# An antibody Fv against a ChrR-like cupin domain

A tryptophan sits in a loop of this site, flanked by prolines and glutamates and close to a strand bearing two arginines. The target is a ChrR-like cupin domain-containing protein from Actinomycetes.

Target sequence: MTDENSDVWVVQVDEVEAVEVAPGIRRRRLSTTEWASGWLYDFAPGAEWPEVDVHEGEERYYVVSGEFVDRGRRLGPGSYVVFAPGSRHQPRTDTGARMLGISILNR

Starting Fv: VH: QVQLQQSGPELVRPGASVKISCKASGYTLTNQNRNWVKQRPGQGLEWIGWISPRRGDTKYNEKFKGKATLTVDKSSSTAFMQLSSLTSEDSAVYFCATLDGGYLTYWGQGTTVTVSS VL: DIVMTQAAFSNPVTLGTSASISCRSSKSYDPFDPFFDEYWYLQRPGQSPQLLIYRASKRASGVPDRFSGSGSGTDFALRISRVEAEDVGVYYCGQRDALAITFGTGTKLELK

In silico complex, binder last:
């Protein structure tokens, strides 16, 4: 629930509809502001980002559960990852994983 | 040099099938989804679908389900499209492409398929 | 299903002047969505399409700065300043949503 004139937005992730955006990848939109957007991604076992992901701005993610393989690293729960503008990666998981993603506009 | 090289022109009879190929060269293309696009003479572009060269996953435009079948040979980085039950409406140029935005977009030269009796 | 509509022909232009090509999509562009993108392509006679613009306004590598894209929501435009003979061809807008791609109907750029 959002307030009309709030400078604080709160989202209960369990109330947000998940949508399949690629094979084995479901997404919830958590927030969009003029500066950034937030997403929750659920990867099924064996899922991989469908193409090389090229970042226009800074991207970050936090691994909520499971393990991602990304840029030659295995990243378990609690991993906080920052990608500079222009960076590229293609995350995958062997066993299933969830991440909180944040896209920040480069202006 | 990064390139998508497609197989040569095909002349086929109605009711037959044809299989055309698209080979990637260049380090960055081997992992990119291979998209296929149809263009009939004097007409616009229609997206058919894509296949992941790493995973074999596919996505199809519903219009082309049952008409087009996408496969890949991972060892040669070659994608294939088979068109079945050909009619004159399938006569077109078929492009393969990576369509990943400004850095990773490349088009093959096109393959002309002509269906005639 | 996404529908993208363009006029079949642009107003004819004189070399060295500007041209503008419009596109309307049935689905609104979301610039924050990594699974959603907005494109412009040029197909010169006898050639494969060439990407000009992605993310509605970003020029692809090697594209001259006389090409610019703009728009938001459902309405998009491609502007060509100082039109050159090599700019003759058909311009397609395009949209990608959850990896499915739609092309616009195409607009032919004509010279006077």

All structures and binding effects here are computed, not measured, and may be mistaken. H: and L: mark the binder's heavy and light chains, numbered sequentially, and unprefixed residues belong to the target. Each mutant is made from and compared with the working design, the best so far.

## Around the heavy-chain loops

What does H:D57N do, given that the aspartate rests against P23? The mutant is inferior by the score and has no reliable pose. Contact with a proline does not explain why losing the charge matters.

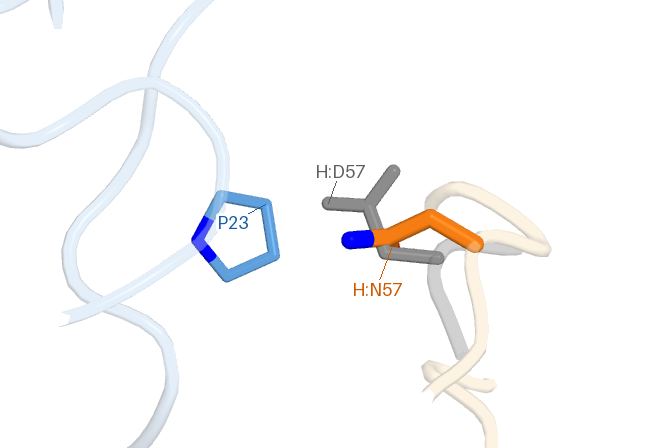
H:D57N near P23, overlaid on the earlier pose, with the old side chain gray, the new one orange and the target blue. These views use one predicted model apiece and draw its polar contacts as dashes; the text goes by what most predictions agree on, which may be fewer bonds.

How does H:Y103G fare, removing a ring that lies against R88? The score is about level, and the working design stays. Glycine makes no lasting contact, but H:D100 also leaves the like-charged E51, so a loss and a relief may cancel.

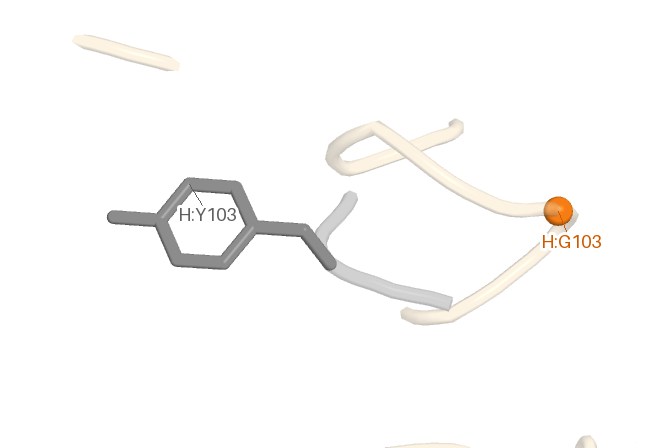
H:Y103G, with the old binder overlaid on the new pose and no target residue near enough to draw.

What follows from H:R55F+H:Y103F+L:R96G, where the old residues respectively graze E48, lie against R88 and pair with E51? This mutant is far inferior and cannot be placed with confidence. Removing two positive charges near glutamates is a plausible cause, though no mutation is isolated.

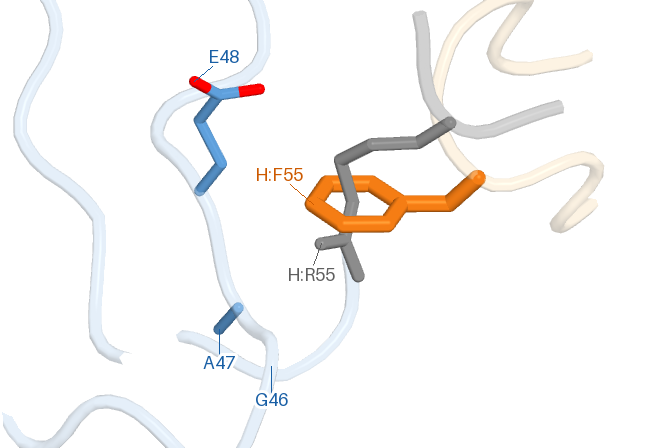
H:R55F with G46, A47 and E48.

And H:G101R, at a glycine with no lasting contact? It proves superior and becomes the working design. The arginine only brushes E51, while L:K58 gains a salt bridge to E56. Added positive charge probably suits this acidic stretch.

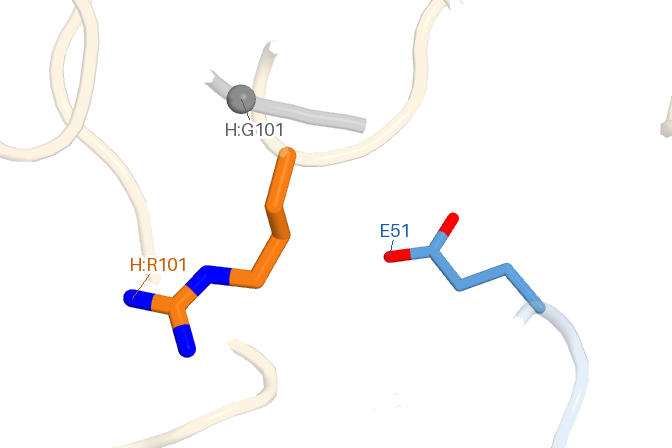
H:G101R with E51.

Next door, what comes of H:D100K, replacing the aspartate near the like-charged E51? By the score it is inferior. The lysine finds no steady partner, although H:R101 now pairs with E56. The contacts leave the decline unexplained, but more positive charge is evidently no general recipe.

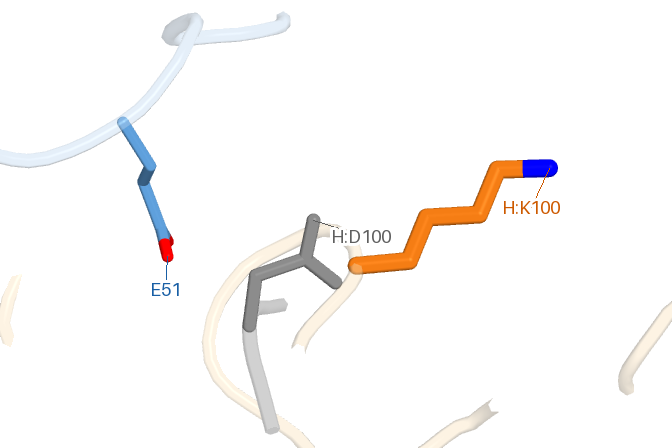
H:D100K with E51.

## CDR-L1 and the loops around it

Consider H:R55W+L:D33E: the arginine hydrogen-bonds to the G46 backbone, and the aspartate pairs with R27 and R29 while touching W39. What results? The mutant is far inferior, with an uncertain pose. Glutamate keeps the charge but may overreach the arginines, or the bulky tryptophan may be responsible.

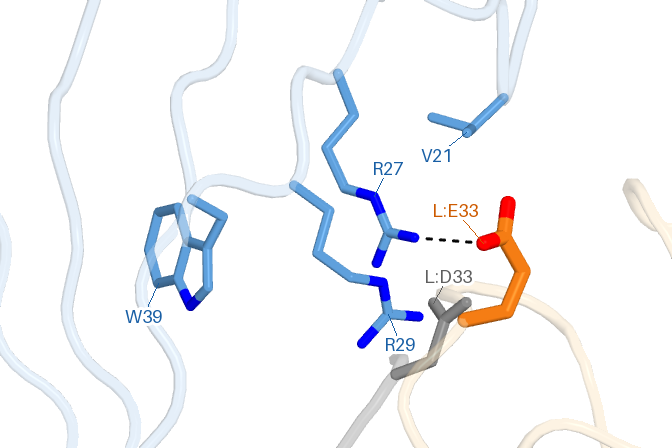
L:D33E with V21, R27, R29 and W39.

In H:N31D+L:F32L+L:K58N, the asparagine has no steady partner, the phenylalanine touches S37 and L105, and the lysine pairs with E56. How does the trio compare? It is superior, and all three mutations carry forward. L:L32 nestles against A36, S103, I104 and L105, and its backbone hydrogen-bonds to S37. H:D31 remains free, L:N58 merely grazes E56, and L:F35 gains contact with R27. The smaller leucine may seat the loop better, but the credit cannot be divided.

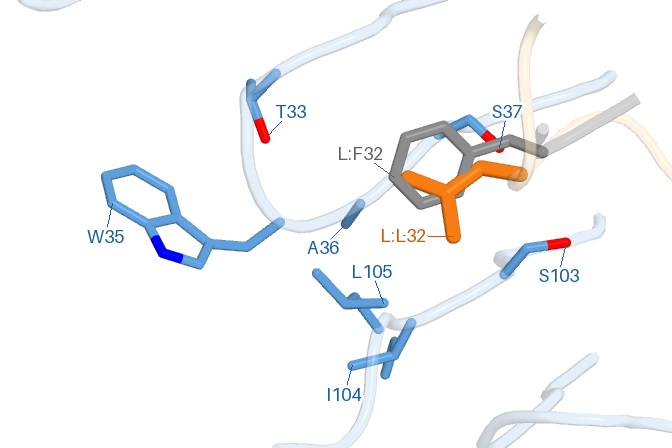
L:F32L with A36, S37, S103, I104 and L105.

What about H:R101L+L:D33G+L:L99Y, at residues that respectively pair with D53, engage R27 and W39, and touch A22 and P50? The score marks it far inferior. The pose moves: H:L101 meets V54 and E56, L:G33 hardly reaches R27 and R29, and L:Y99 adds contact with E51. Two lost salt bridges and lost heavy-chain packing on P23 probably outweigh the gains.

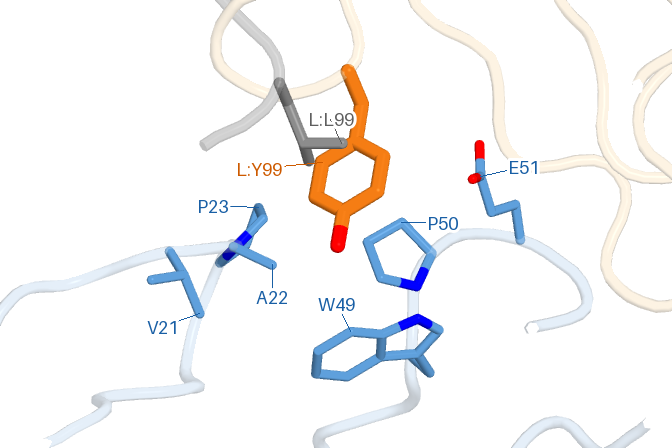
L:L99Y with A22, P50 and E51.

L:L32I+L:R55K+L:R96Y alters the leucine beside L105, an arginine holding E56 and the V54 backbone, and the partner of E51. Where does it land? It is far inferior, and no dependable pose emerges. Tyrosine cannot form the E51 salt bridge, though the two conservative swaps may also contribute.

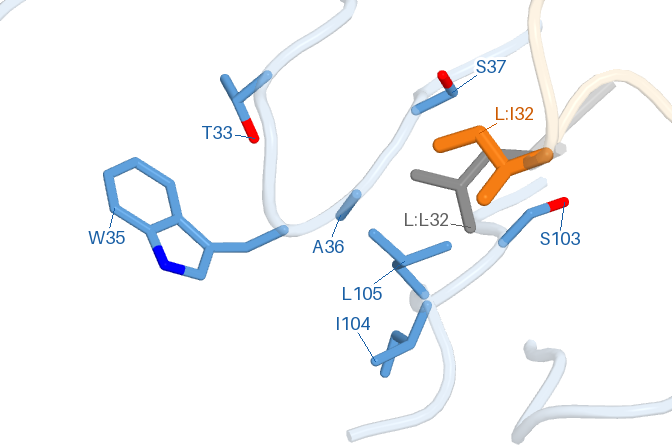
L:L32I with A36, S37, S103, I104 and L105.

What is the effect of L:F35N, whose ring touches V21, A22, R27, Y41, W49 and P50? The result is far inferior by the score. Asparagine hydrogen-bonds to R27 and Y41 but loses A22 and P50, while L:L32 slips from S103 and I104. This lone mutation suggests that polar bonds cannot replace a ring filling this largely nonpolar pocket.

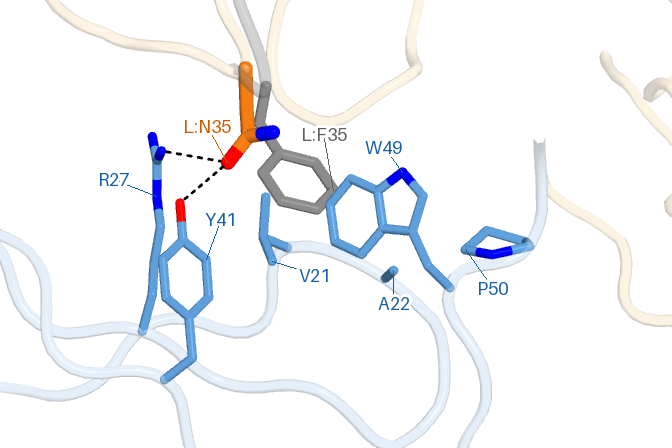
L:F35N with V21, A22, R27, Y41, W49 and P50.

How do H:Q32R+L:N58H behave, at positions that only skim E51 and E56? Together they are far inferior. Both new side chains still make only glancing contact, while packing on P23, V54 and I104 is lost elsewhere. The larger residues may disturb the fit indirectly.

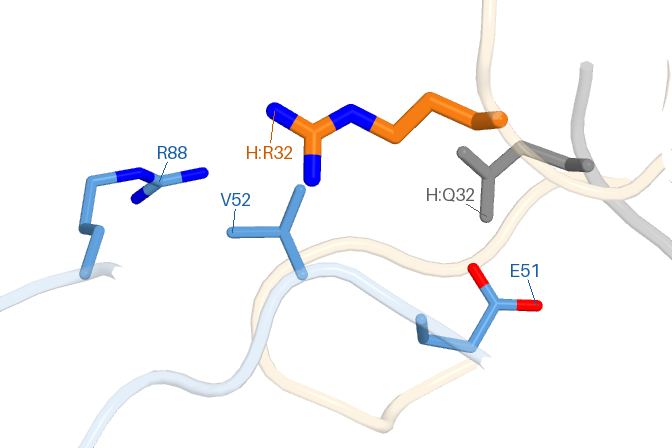
H:Q32R with E51, V52 and R88.

What happens with L:P34K+L:F35N, changing the proline against W39 and W49 along with the neighboring ring? This pair also comes out far inferior. In a shifted pose, the lysine pairs with D53 and E59 and the asparagine bonds to Y41. L:F35N is costly by itself, so the lysine's effect is unclear, but its salt bridges bring no rescue.

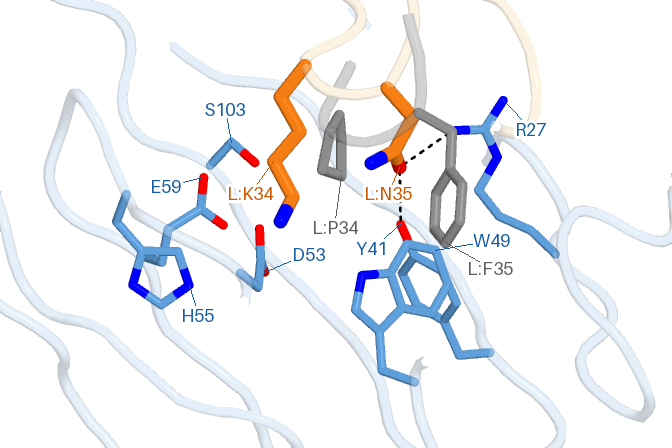
L:P34K+L:F35N with R27, Y41, W49, D53 and E59.

## CDR-L3 and the wider rim

In H:R54H+L:L32I+L:A98Y, the old residues pair with E48, sit beside L105 and touch V21. What is the verdict? The mutant ranks as inferior. The binder shifts, histidine hydrogen-bonds to E48, isoleucine touches only T32, and tyrosine stays on V21. Losing both the salt bridge and leucine's packing may be the cost.

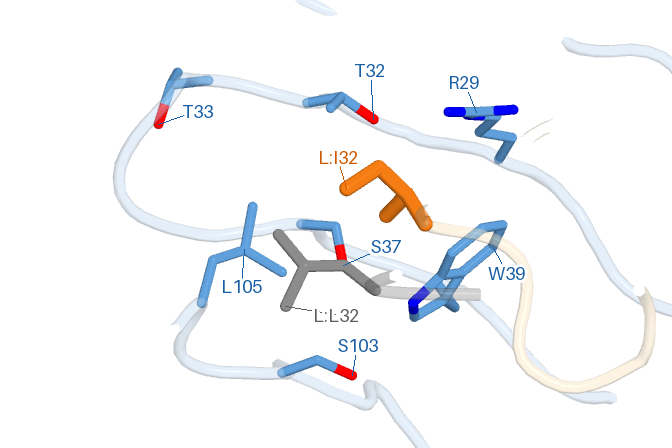
L:L32I with T32, S37, S103 and L105.

And H:R54N+L:A98Y, changing the same partners of E48 and V21 while leaving L:L32? Again the score says inferior. Asparagine hydrogen-bonds to E48, tyrosine touches V21, and the pose shifts, losing packing on P23 and V54. Both mutants neutralize H:R54 and enlarge L:A98, so either change could be responsible.

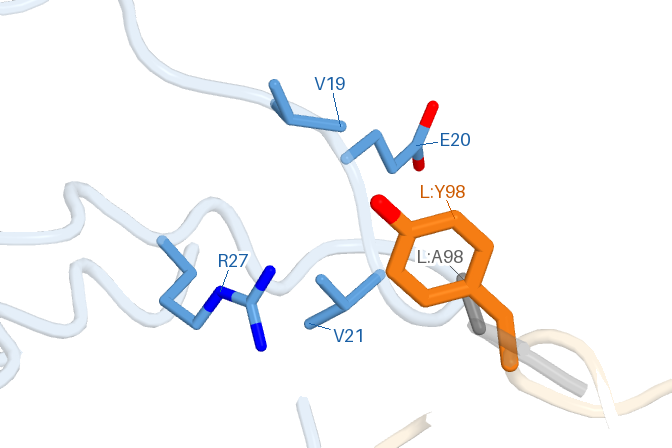
L:A98Y with E20, V21 and R27.

What do H:L104Y+L:D97Y bring to two positions without steady contacts? The pair is superior and joins the working design. H:Y104 hydrogen-bonds to R88 and L:Y97 brushes R27, while L:P34 leaves W49. The new bond is a plausible source of the gain, though neither tyrosine is tested alone.

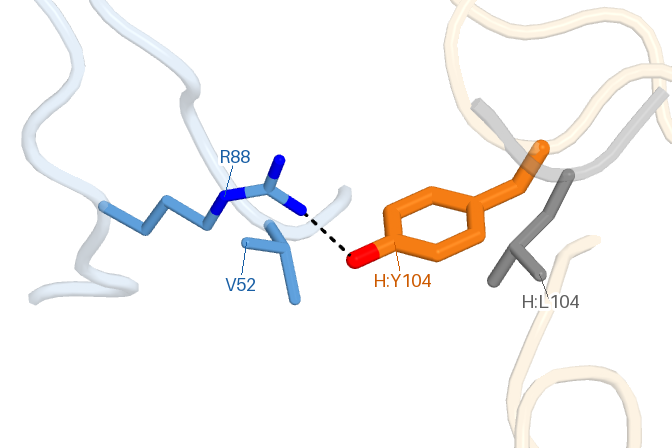
H:L104Y with V52 and R88.

How does L:L32N+L:R96K compare, where leucine touches A36 and L105 and bonds through its backbone to S37, and arginine pairs with E51? It is far inferior by the score. Lysine keeps the salt bridge, but asparagine retains only L105, and H:D100 again approaches E51. A poorer fit at L:32 is a likely contributor, though lysine is not cleared.

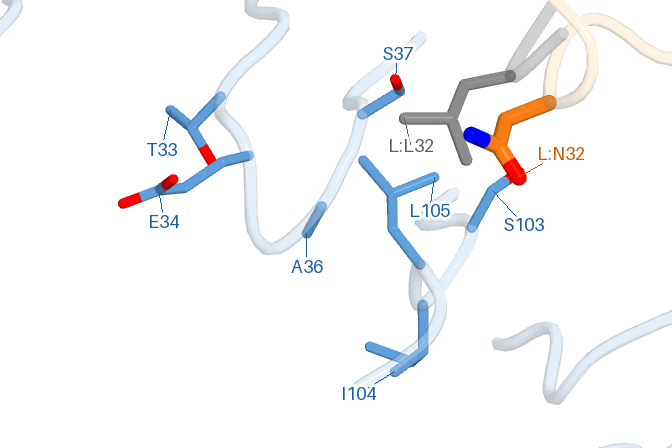
L:L32N with A36, S37 and L105.

## The whole interface

The best design carries H:N31D+H:G101R+H:L104Y+L:F32L+L:K58N+L:D97Y. It is far superior to the start by the score, and its predicted interface is confident.

Final Fv: VH: QVQLQQSGPELVRPGASVKISCKASGYTLTDQNRNWVKQRPGQGLEWIGWISPRRGDTKYNEKFKGKATLTVDKSSSTAFMQLSSLTSEDSAVYFCATLDRGYYTYWGQGTTVTVSS VL: DIVMTQAAFSNPVTLGTSASISCRSSKSYDPLDPFFDEYWYLQRPGQSPQLLIYRASNRASGVPDRFSGSGSGTDFALRISRVEAEDVGVYYCGQRYALAITFGTGTKLELK

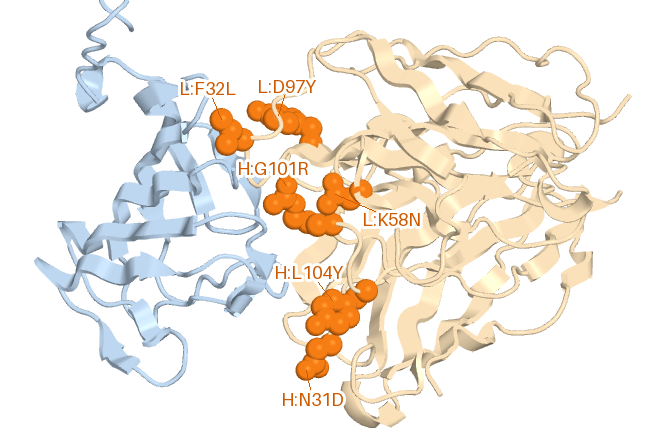
The final complex, target pale blue and binder pale orange, with side chains that differ from the start as orange spheres.

The predictions favor a CDR-L1 that combines nonpolar packing with acidic side chains. The clearest case is the aromatic L:F35 in the pocket formed by V21, A22, R27, Y41, W49 and P50. Beside it, the best design has leucine at L:32 against A36 and L105, proline at L:34 on W39, and aspartates at L:30 and L:33 facing the R27 and R29 pair.

Around this core, the predictions favor arginines at H:54 and H:55 for E48 and at L:96 for E51, with tyrosine at H:104 reaching R88, though this evidence comes from combined mutations. Single mutations support H:R101 and keeping H:D57 and H:D100.

They disfavor trading the L:35 ring for a small polar residue and, less certainly, removing the rim's salt bridges or enlarging H:32, L:58 or L:98. Even conservative swaps deserve caution, and new polar contacts tend not to pay when existing packing is lost.